# An antibody Fv against a DUF4258 protein: the interface, change by change

The target was a DUF4258 domain-containing protein from Desulfonatronovibrionaceae, possibly a single domain of it.

Target sequence: MNTLVKMQEALEKRNIIWRRHVLSRMLERNISRDDVFNAIQDGEIIESYPEDKPYPSYLISGFSGNKRIHVVASWDDGAQAVYIITAYIPDEDHFQENGIARKARQ

Starting Fv: VH: EVQLQQSGPELVKPGASVKVSCKASGYTFTSGRMYWVKQNHGESLEWIAYIRILTGITFYNQKFQGKATVTLDKSSSTAFMHLNSLTSEDSAVYYCARQHDIDFFWGQGTLVTVSA VL: QAVVTQESALTTSPGETVTLTCRSSTGAIADNHRVNWVQEKPDHLFSGLIGVANYRQPGVPARFSGSLTGDKAVLTITGAQTEDEAIYFCALTDIRTAVFGGGTKLTVL

Here is the predicted structure of the unmutated complex.
Amino acid sequence: MNTLVKMQEALEKRNIIWRRHVLSRMLERNISRDDVFNAIQDGEIIESYPEDKPYPSYLISGFSGNKRIHVVASWDDGAQAVYIITAYIPDEDHFQENGIARKARQ
Amino acid sequence: EVQLQQSGPELVKPGASVKVSCKASGYTFTSGRMYWVKQNHGESLEWIAYIRILTGITFYNQKFQGKATVTLDKSSSTAFMHLNSLTSEDSAVYYCARQHDIDFFWGQGTLVTVSA
Amino acid sequence: QAVVTQESALTTSPGETVTLTCRSSTGAIADNHRVNWVQEKPDHLFSGLIGVANYRQPGVPARFSGSLTGDKAVLTITGAQTEDEAIYFCALTDIRTAVFGGGTKLTVL
């Protein structure tokens, strides 16, 4: 079963938990809750962090309208809940040079 | 590179059904949206529906609810659109189009002719 | 619901810069819609030109560019060529819906 599908289903059911302080940091970055929702619904997992505690986490890259948003989310399989760790607008050059993110066309 | 190959033209009678296929090649993975679009009289475009390839969730233009049904066969990388109860007003060219991340690729179109 | 409006026809000459516009009946085209520009050439040949975030699709010449002003989307062809004679559609998509404009028929003489 694909973890992204489970996360998307959980979002439809409002089983989403915001990590402490993430909402204030999103406000500073001009990223709304709707932006995160849209990015996960239209996005793809581009990195996985299986050793993260207490739950494995994933980097999801997706669009909210014309904005690409990166969301780090963890998946609680027992509770069927998405835990939002952080969200940001990616540095395009950083990810291309890093080689660990999906390459974007120029 | 993604290519979308649609099934060939259909000549059918009023009241019949047709199933148009759209096979993806060059990219077999399961993300993005497959749109279905009607081109009326060689000019205007109408969105019919789309299916999210990863989840199979569908969204329909209200005008086409009850007329069109869209499905996906992931094992063959093929999307389908079924049109029922055809009338002359359904005579058109039908396209599949795939939106994935920044890409938007189109099939070659399928002519459907409904003739008594 | 939403109606997307484009110029019905435009005429230009080789070498000229031409702009095509796309407006939504529901107000300004904003960050909550993806804007796509699609070219239809003869024999029902559809090609994506400009996608989300004004990304130019593979193989699309640099003379094509997109922009988003507060209330409309714009496709610009800088130095139009005779092969650019085509019908150009804009499409507004969101998570649940898609709407196509009526298309602009561009003539290059």

The site spanned helical residues (L4, V5, F37, N38, Q41, D42), strand residues (E44, F63, R68) and a loop carrying G65 and N66. Target residues have no prefix here, while H: and L: mark the binder's heavy and light chains, each numbered sequentially rather than by an antibody scheme. Every structure and binding outcome below was computed, not measured.

At the start, H:R33 and L:R34 formed salt bridges with D42, and H:D101 formed one with R68. H:S31 and H:H100 hydrogen-bonded to E44, H:L54 rested on L4 and V5, and L:I95 lay against Q41. Each trial was compared with its parent, the best design up to that point.

## The N-terminal helix and the N66 loop

Trial 1 combined H:L54→W (CDR-H2), H:D101→N (CDR-H3) and L:N32→Y (CDR-L1). The takeaway was that predicted binding deteriorated sharply. No reliable pose emerged. Tryptophan may have crowded L4 and V5, asparagine lacked the charge to pair with R68, and tyrosine added bulk near G65, but these effects could not be separated.

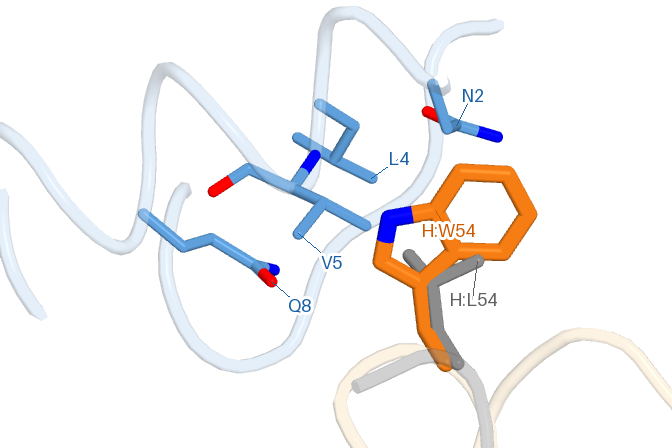
H:L54→W laid onto the parent's pose near N2, L4, V5 and Q8, with the old side chain gray, the new one orange and target residues blue. These views use one predicted model apiece and draw its polar contacts as dashes; a bond that most other predictions lack is treated as absent in the text.

Trial 2 made L:N32→Q and, in CDR-L2, L:A53→Y. As a result, much predicted affinity was lost. The asparagine had only grazed G65, while the alanine had a backbone hydrogen bond with N66. The variant could not be placed with confidence, perhaps because larger side chains fitted poorly beside this loop.

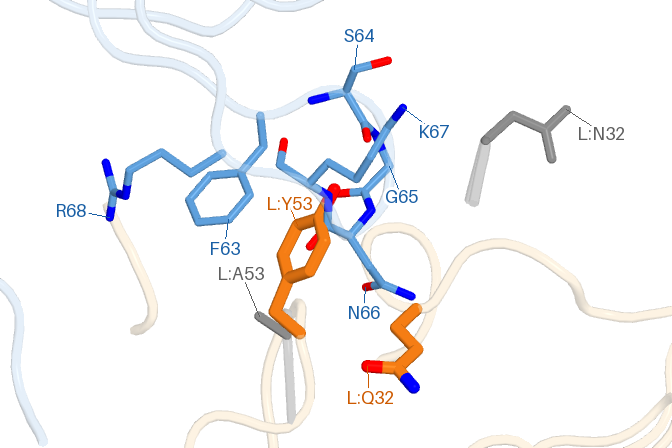
L:A53→Y and L:N32→Q laid onto the parent's pose beside target residues F63 through R68.

In trial 3, the binder carrying L:H33→V (CDR-L1) and L:A53→V outperformed the parent in predicted binding. Position L:33 stayed at the fringe of G65 and N66, while L:V53 traded the backbone hydrogen bond for packing against N66. A compact branched side chain may have filled that space better. Elsewhere, H:R52 gained a salt bridge with E12 and H:T55 reached Q8. Both changes were carried forward.

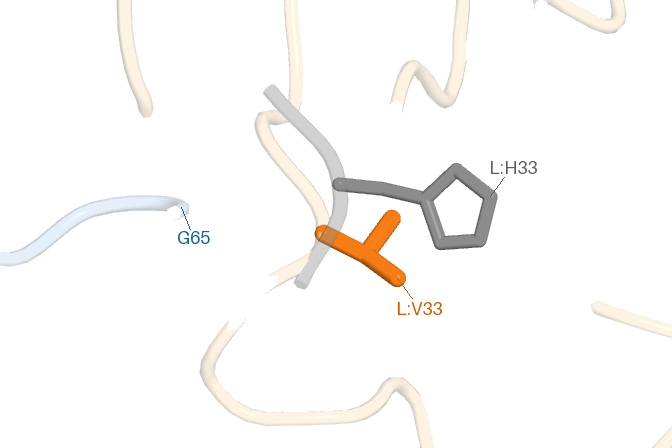
L:H33→V next to G65.

## Around D42 and Q41

In trial 4, H:I57→P (CDR-H2) and L:R34→L (CDR-L1) were predicted to render the binder far less potent. The isoleucine had leaned on E12 and the arginine on G65, and the variant found no dependable pose. Proline could have distorted its loop, while leucine removed a positive charge near the acidic D42.

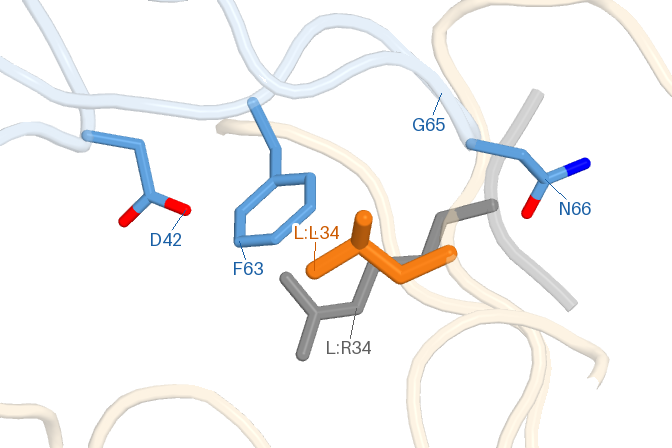
L:R34→L with D42, F63, G65 and N66.

Trial 5 paired L:R34→K with the reversion L:V53→A, and modelled binding fell steeply. Lysine kept the G65 contact and added a salt bridge with D42. Alanine exchanged packing on N66 for the earlier backbone hydrogen bond and a contact with F63, while H:R52 left Q41. These contacts did not explain so large a drop.

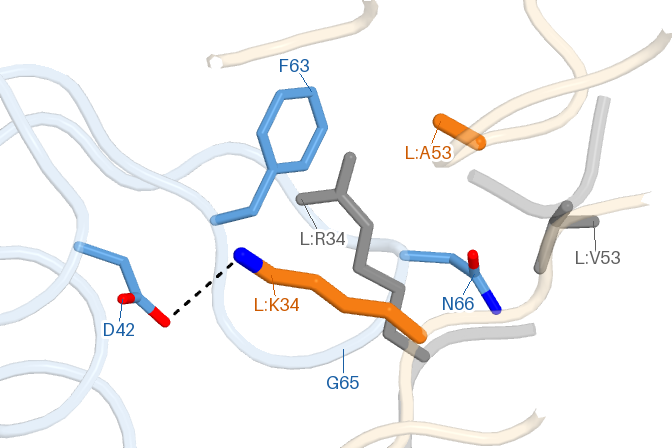
L:R34→K and L:V53→A beside D42, F63, G65 and N66.

Trial 6 introduced H:S31→H (CDR-H1), H:R52→N (CDR-H2) and L:V52→L (CDR-L2), at a heavy cost in predicted affinity. The serine had hydrogen-bonded to E44 and the G43 backbone, the arginine had engaged E12 and Q41, and the valine had sat against F63 and N66. With all three replaced, the pose was uncertain and no single cause could be assigned.

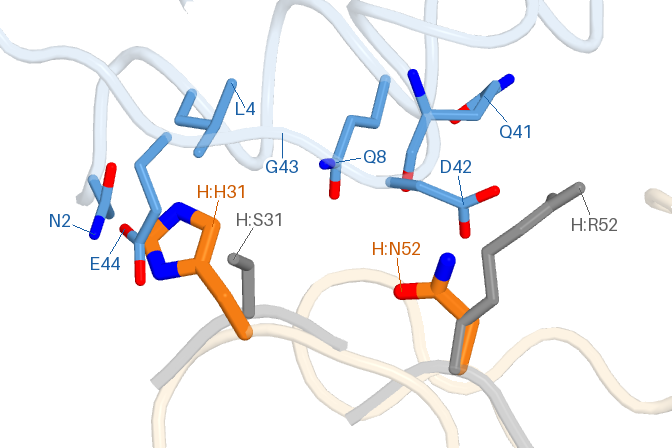
H:S31→H and H:R52→N laid onto the parent's pose, with target residues including Q41, D42, G43 and E44.

In trial 7, the design with H:T55→S (CDR-H2), L:I95→L and L:R96→Y (both CDR-L3) bound better than the parent in the prediction. Serine touched V5 where threonine had touched Q8. Leucine kept isoleucine's contacts with F37, N38 and Q41, and tyrosine brushed E12 and F37, where arginine had made no lasting contact.

H:L54 also reached N2 and L:R34 regained its salt bridge with D42, although H:R52 lost its hold on E12 and Q41. The gain may have come from this overall resettling. All three changes entered the parent.

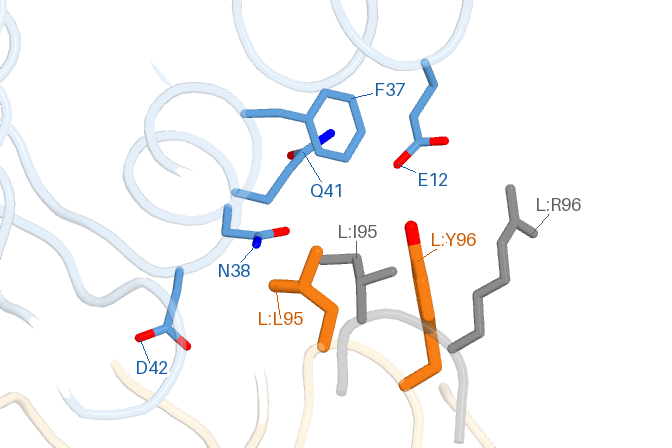
L:I95→L and L:R96→Y with E12, F37, N38, Q41 and D42.

In trial 8, L:P58→E (CDR-L2) and L:L95→S left the binder much less potent in the model. Neither residue at L:58 held a target contact. Serine hydrogen-bonded to N38 but gave up leucine's packing across F37, N38 and Q41, suggesting that covering this helix mattered more than a polar bond. H:S55 also left V5, and H:R52 replaced L:R34 as a partner of D42.

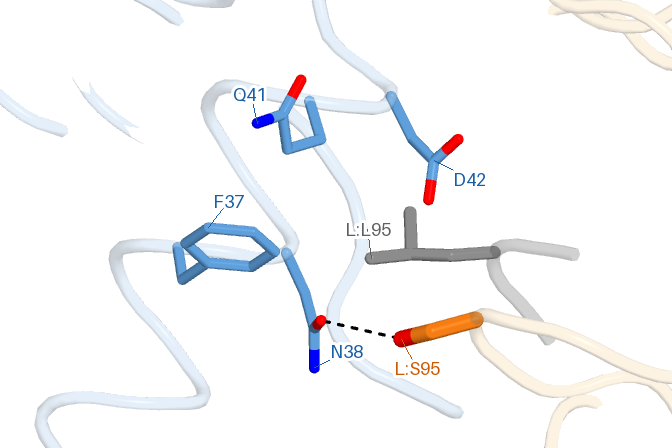
L:L95→S facing F37, N38, Q41 and D42.

## The heavy-chain contacts and the CDR-L2 edge

For trial 9, H:L54→T with L:Y55→L (CDR-L2), the verdict was weaker predicted binding. Threonine retained only V5 from the N2, L4 and V5 patch, probably because it was too short to span it. L:L55 packed against F63, whereas the tyrosine had skimmed F95, Q96 and E97. That new contact did not rescue the pair.

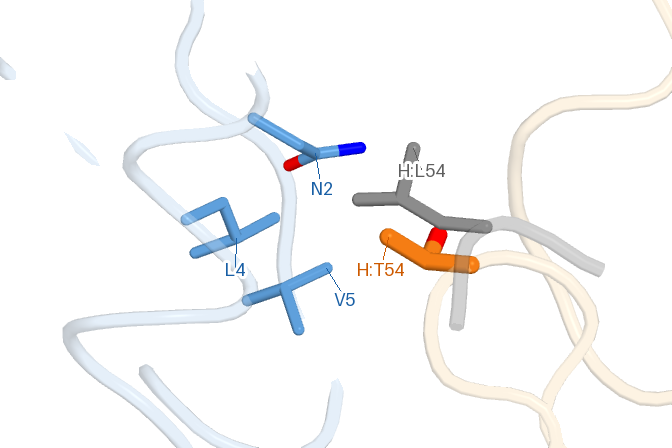
H:L54→T near N2, L4 and V5.

Trial 10 joined H:L54→P to H:Q99→G and H:D101→G in CDR-H3, and predicted affinity dropped greatly. No convincing complex formed. The changes removed the leucine covering the target's N-terminus, a glutamine lightly touching D42 and the acid paired with R68. The glycines may also have loosened CDR-H3.

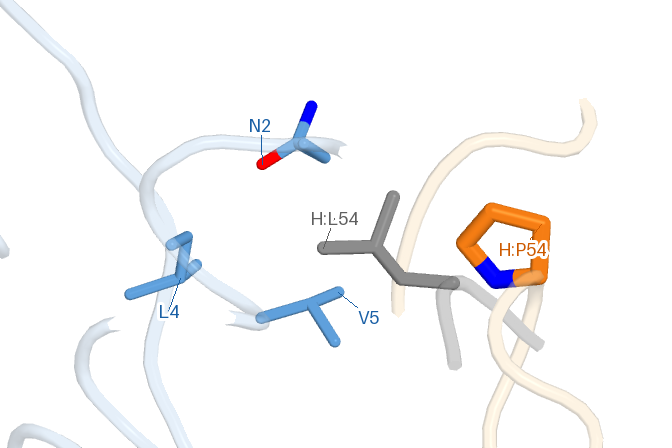
H:L54→P laid onto the parent's pose by N2, L4 and V5.

In trial 11, the binder with H:R52→T and H:D101→E fell far short of the parent in computed binding. Threonine packed on Q41, which arginine had only grazed. Glutamate kept the R68 salt bridge and reached F63, but also brought its negative charge close to E44, a plausible source of repulsion. The pose shifted, and H:L54 lost N2 while new contacts formed with Q8, E12 and K67.

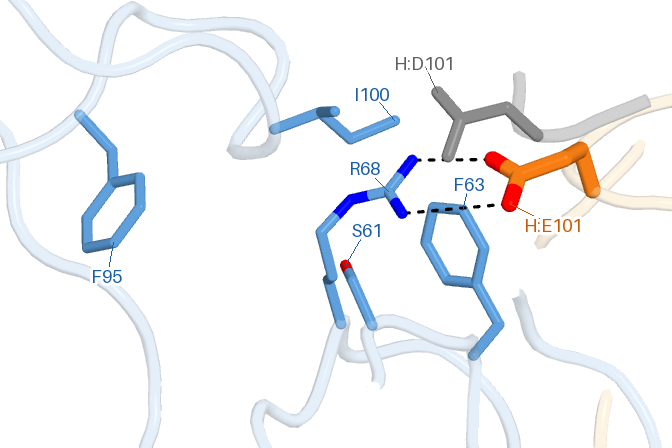
H:D101→E among S61, F63, R68, F95 and I100.

In trial 12, H:R33→D (CDR-H1) and L:Y55→E were expected to make the binder far less potent. The variant had no well-defined pose. Aspartate reversed the charge that had paired with D42, and glutamate replaced a tyrosine lying near E97. Either could have been repelled by its acidic neighbor.

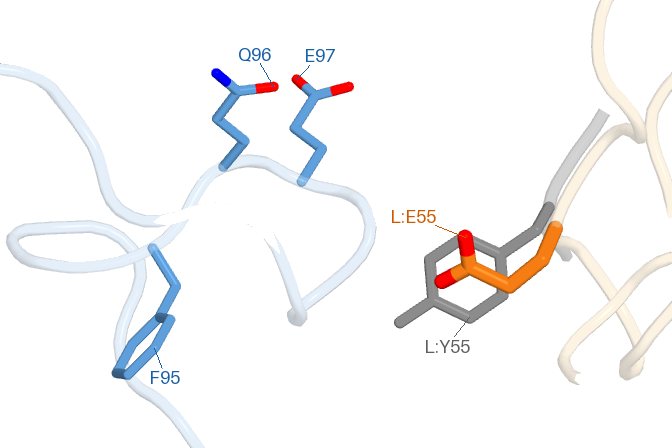
L:Y55→E near F95, Q96 and E97.

## CDR-L1 and the flanking loops

Trial 13 made L:V33→F and L:R34→K, and here predicted binding improved. Phenylalanine kept the backbone hydrogen bond to N66 that valine had by then formed. Lysine preserved the D42 salt bridge and packed on F63 instead of G65, while L:A30 gained a backbone-to-backbone bond with N66.

Lysine had also appeared in the much poorer trial 5, so its value probably depended on its neighbors, or the gain came from the phenylalanine. Both changes were kept.

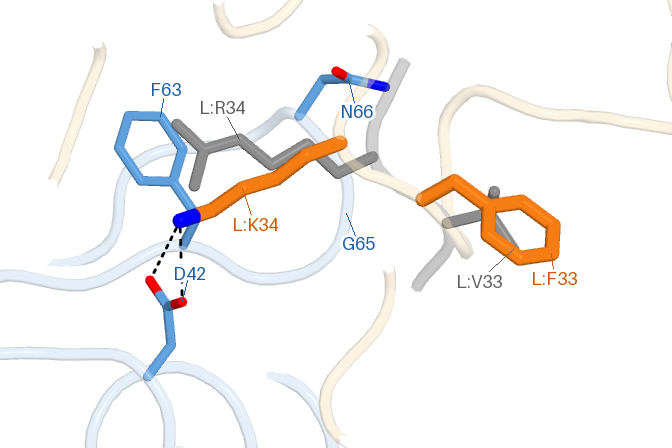
L:R34→K and L:V33→F with D42, F63, G65 and N66.

Trial 14 tried H:S55→T and L:D31→N (CDR-L1), with a resulting loss of predicted affinity. Threonine touched V5 just as serine had. The aspartate had lain loosely by S64 and G65, whereas asparagine formed a backbone hydrogen bond with N66, which also gained contacts from L:F33 and L:L68. The contacts left the decline unexplained.

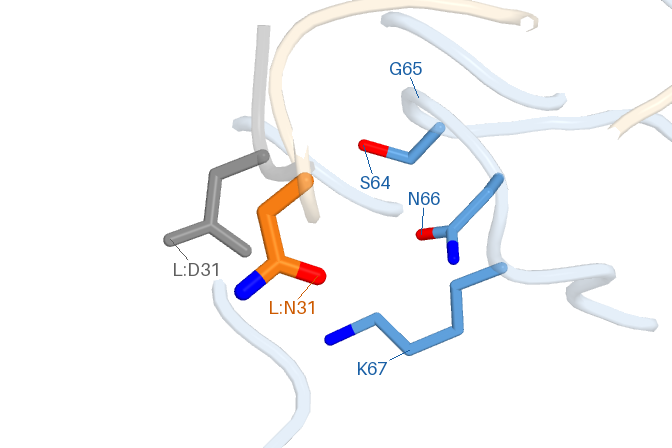
L:D31→N beside S64, G65, N66 and K67.

In trial 15, the binder bearing H:L54→M, L:N32→S and L:Y55→H roughly matched the parent in predicted binding. Methionine covered N2, L4 and V5 as leucine had, consistent with a need for a long, flexible nonpolar side chain. Serine remained marginal at G65, histidine lost tyrosine's faint contact with E97, and the L:A30 bond to N66 disappeared. The parent was retained.

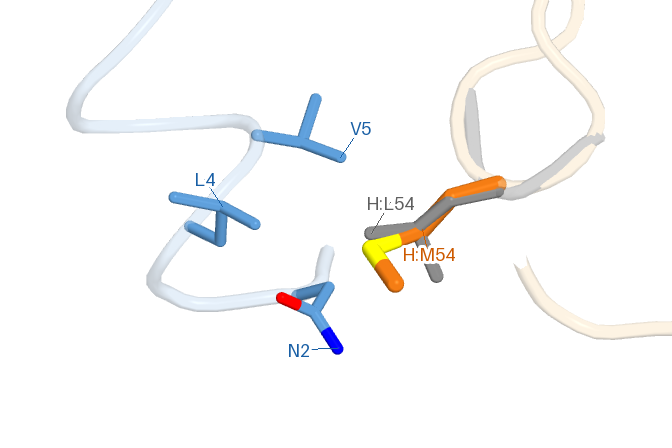
H:L54→M against N2, L4 and V5.

In trial 16, H:F29→S (CDR-H1), H:I57→K and H:Q99→L left modelled potency about equal to the parent's. None of the old side chains had a persistent target contact. Serine added a hydrogen bond to E44 and lysine a salt bridge with E12, while leucine stayed clear. The cost of shedding water may have offset the new polar bonds, and the changes were not adopted.

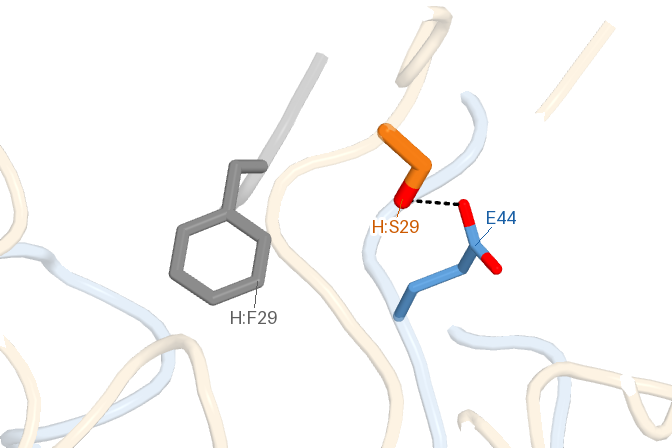
H:F29→S near E44, with the old binder laid onto the new pose.

Trial 17 combined L:K34→L with L:V53→G, and computed binding deteriorated. The Fv adopted a different pose. Leucine met the target's L23 and R33 instead of D42 and F63, and glycine lay faintly against L27 where valine had packed on N66. Losing both the charge and the packing may have released the original site.

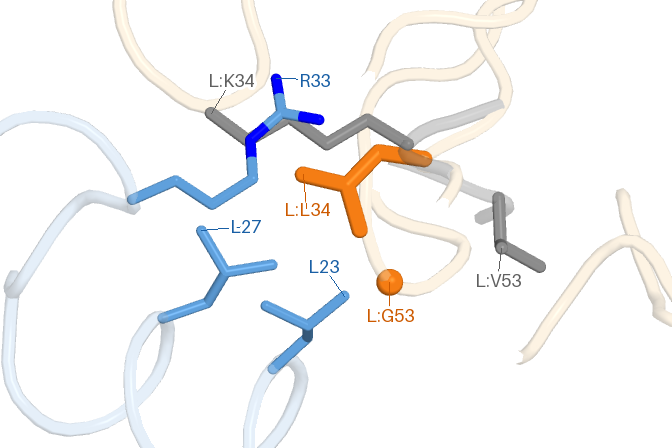
L:K34→L and L:V53→G near the target's L23, L27 and R33, with the old binder laid onto the new pose.

Trial 18 made L:A30→S and L:K34→M in CDR-L1, and predicted affinity was lost. The pose again differed. Serine made a backbone hydrogen bond with R20 in place of alanine's with N66, and methionine packed on the target's R33. Methionine resembles lysine in length but is uncharged, which suggested that the charge helped hold the Fv at D42.

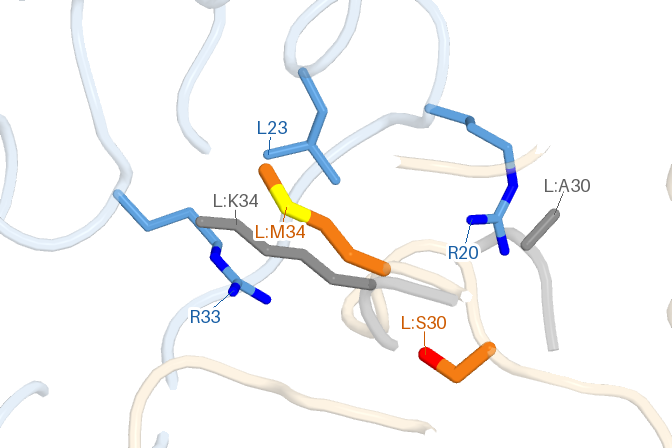
L:K34→M and L:A30→S near the target's R20, L23 and R33, with the old binder laid onto the new pose.

## The resulting interface

The best design came from trial 13. It differed from the start by H:T55→S, L:H33→F, L:R34→K, L:A53→V, L:I95→L and L:R96→Y. It was predicted to bind far better than the starting Fv, with a confidently modelled interface.

Final Fv: VH: EVQLQQSGPELVKPGASVKVSCKASGYTFTSGRMYWVKQNHGESLEWIAYIRILSGITFYNQKFQGKATVTLDKSSSTAFMHLNSLTSEDSAVYYCARQHDIDFFWGQGTLVTVSA VL: QAVVTQESALTTSPGETVTLTCRSSTGAIADNFKVNWVQEKPDHLFSGLIGVVNYRQPGVPARFSGSLTGDKAVLTITGAQTEDEAIYFCALTDLYTAVFGGGTKLTVL

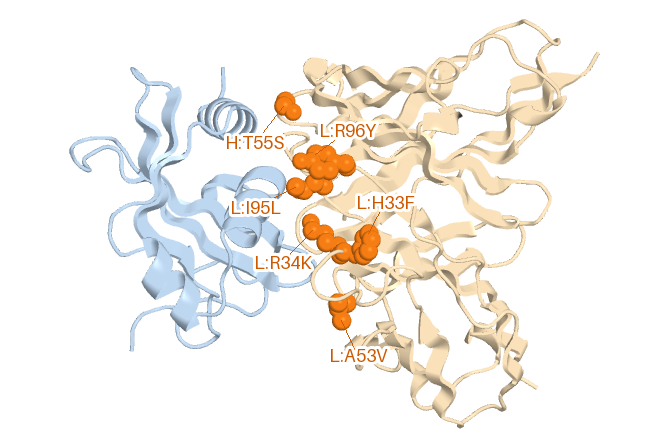
The whole final complex, with the target pale blue, the binder pale orange and side chains that differ from the start as orange spheres.

## What this target wants

Every trial altered several residues, so preferences at single positions remain inferences. The predictions favored positive charges at H:33 and L:34 facing D42, a short acid at H:101 facing R68, and hydrogen-bonding side chains at H:31 and H:100 facing E44. At L:34, lysine and arginine both served in the right context, whereas every variant with an uncharged residue there lost or changed its pose.

Around these polar anchors, the predictions favored medium-sized nonpolar side chains: leucine or methionine at H:54 over N2, L4 and V5, leucine at L:95 along the F37–D42 helix, and isoleucine at H:102 against F63. Valines at L:52 and L:53 suited the F63–N66 segment, with CDR-L1 holding N66 through backbone hydrogen bonds.

They disfavored designs that put acids close to D42, E44 or E97, shortened H:54 or L:95, or placed large aromatics at H:54 or L:53. Extra hydrogen bonds and salt bridges did not reliably improve predicted binding, so preserving the packing and the charge pairs at D42 and R68 looked like the better priority.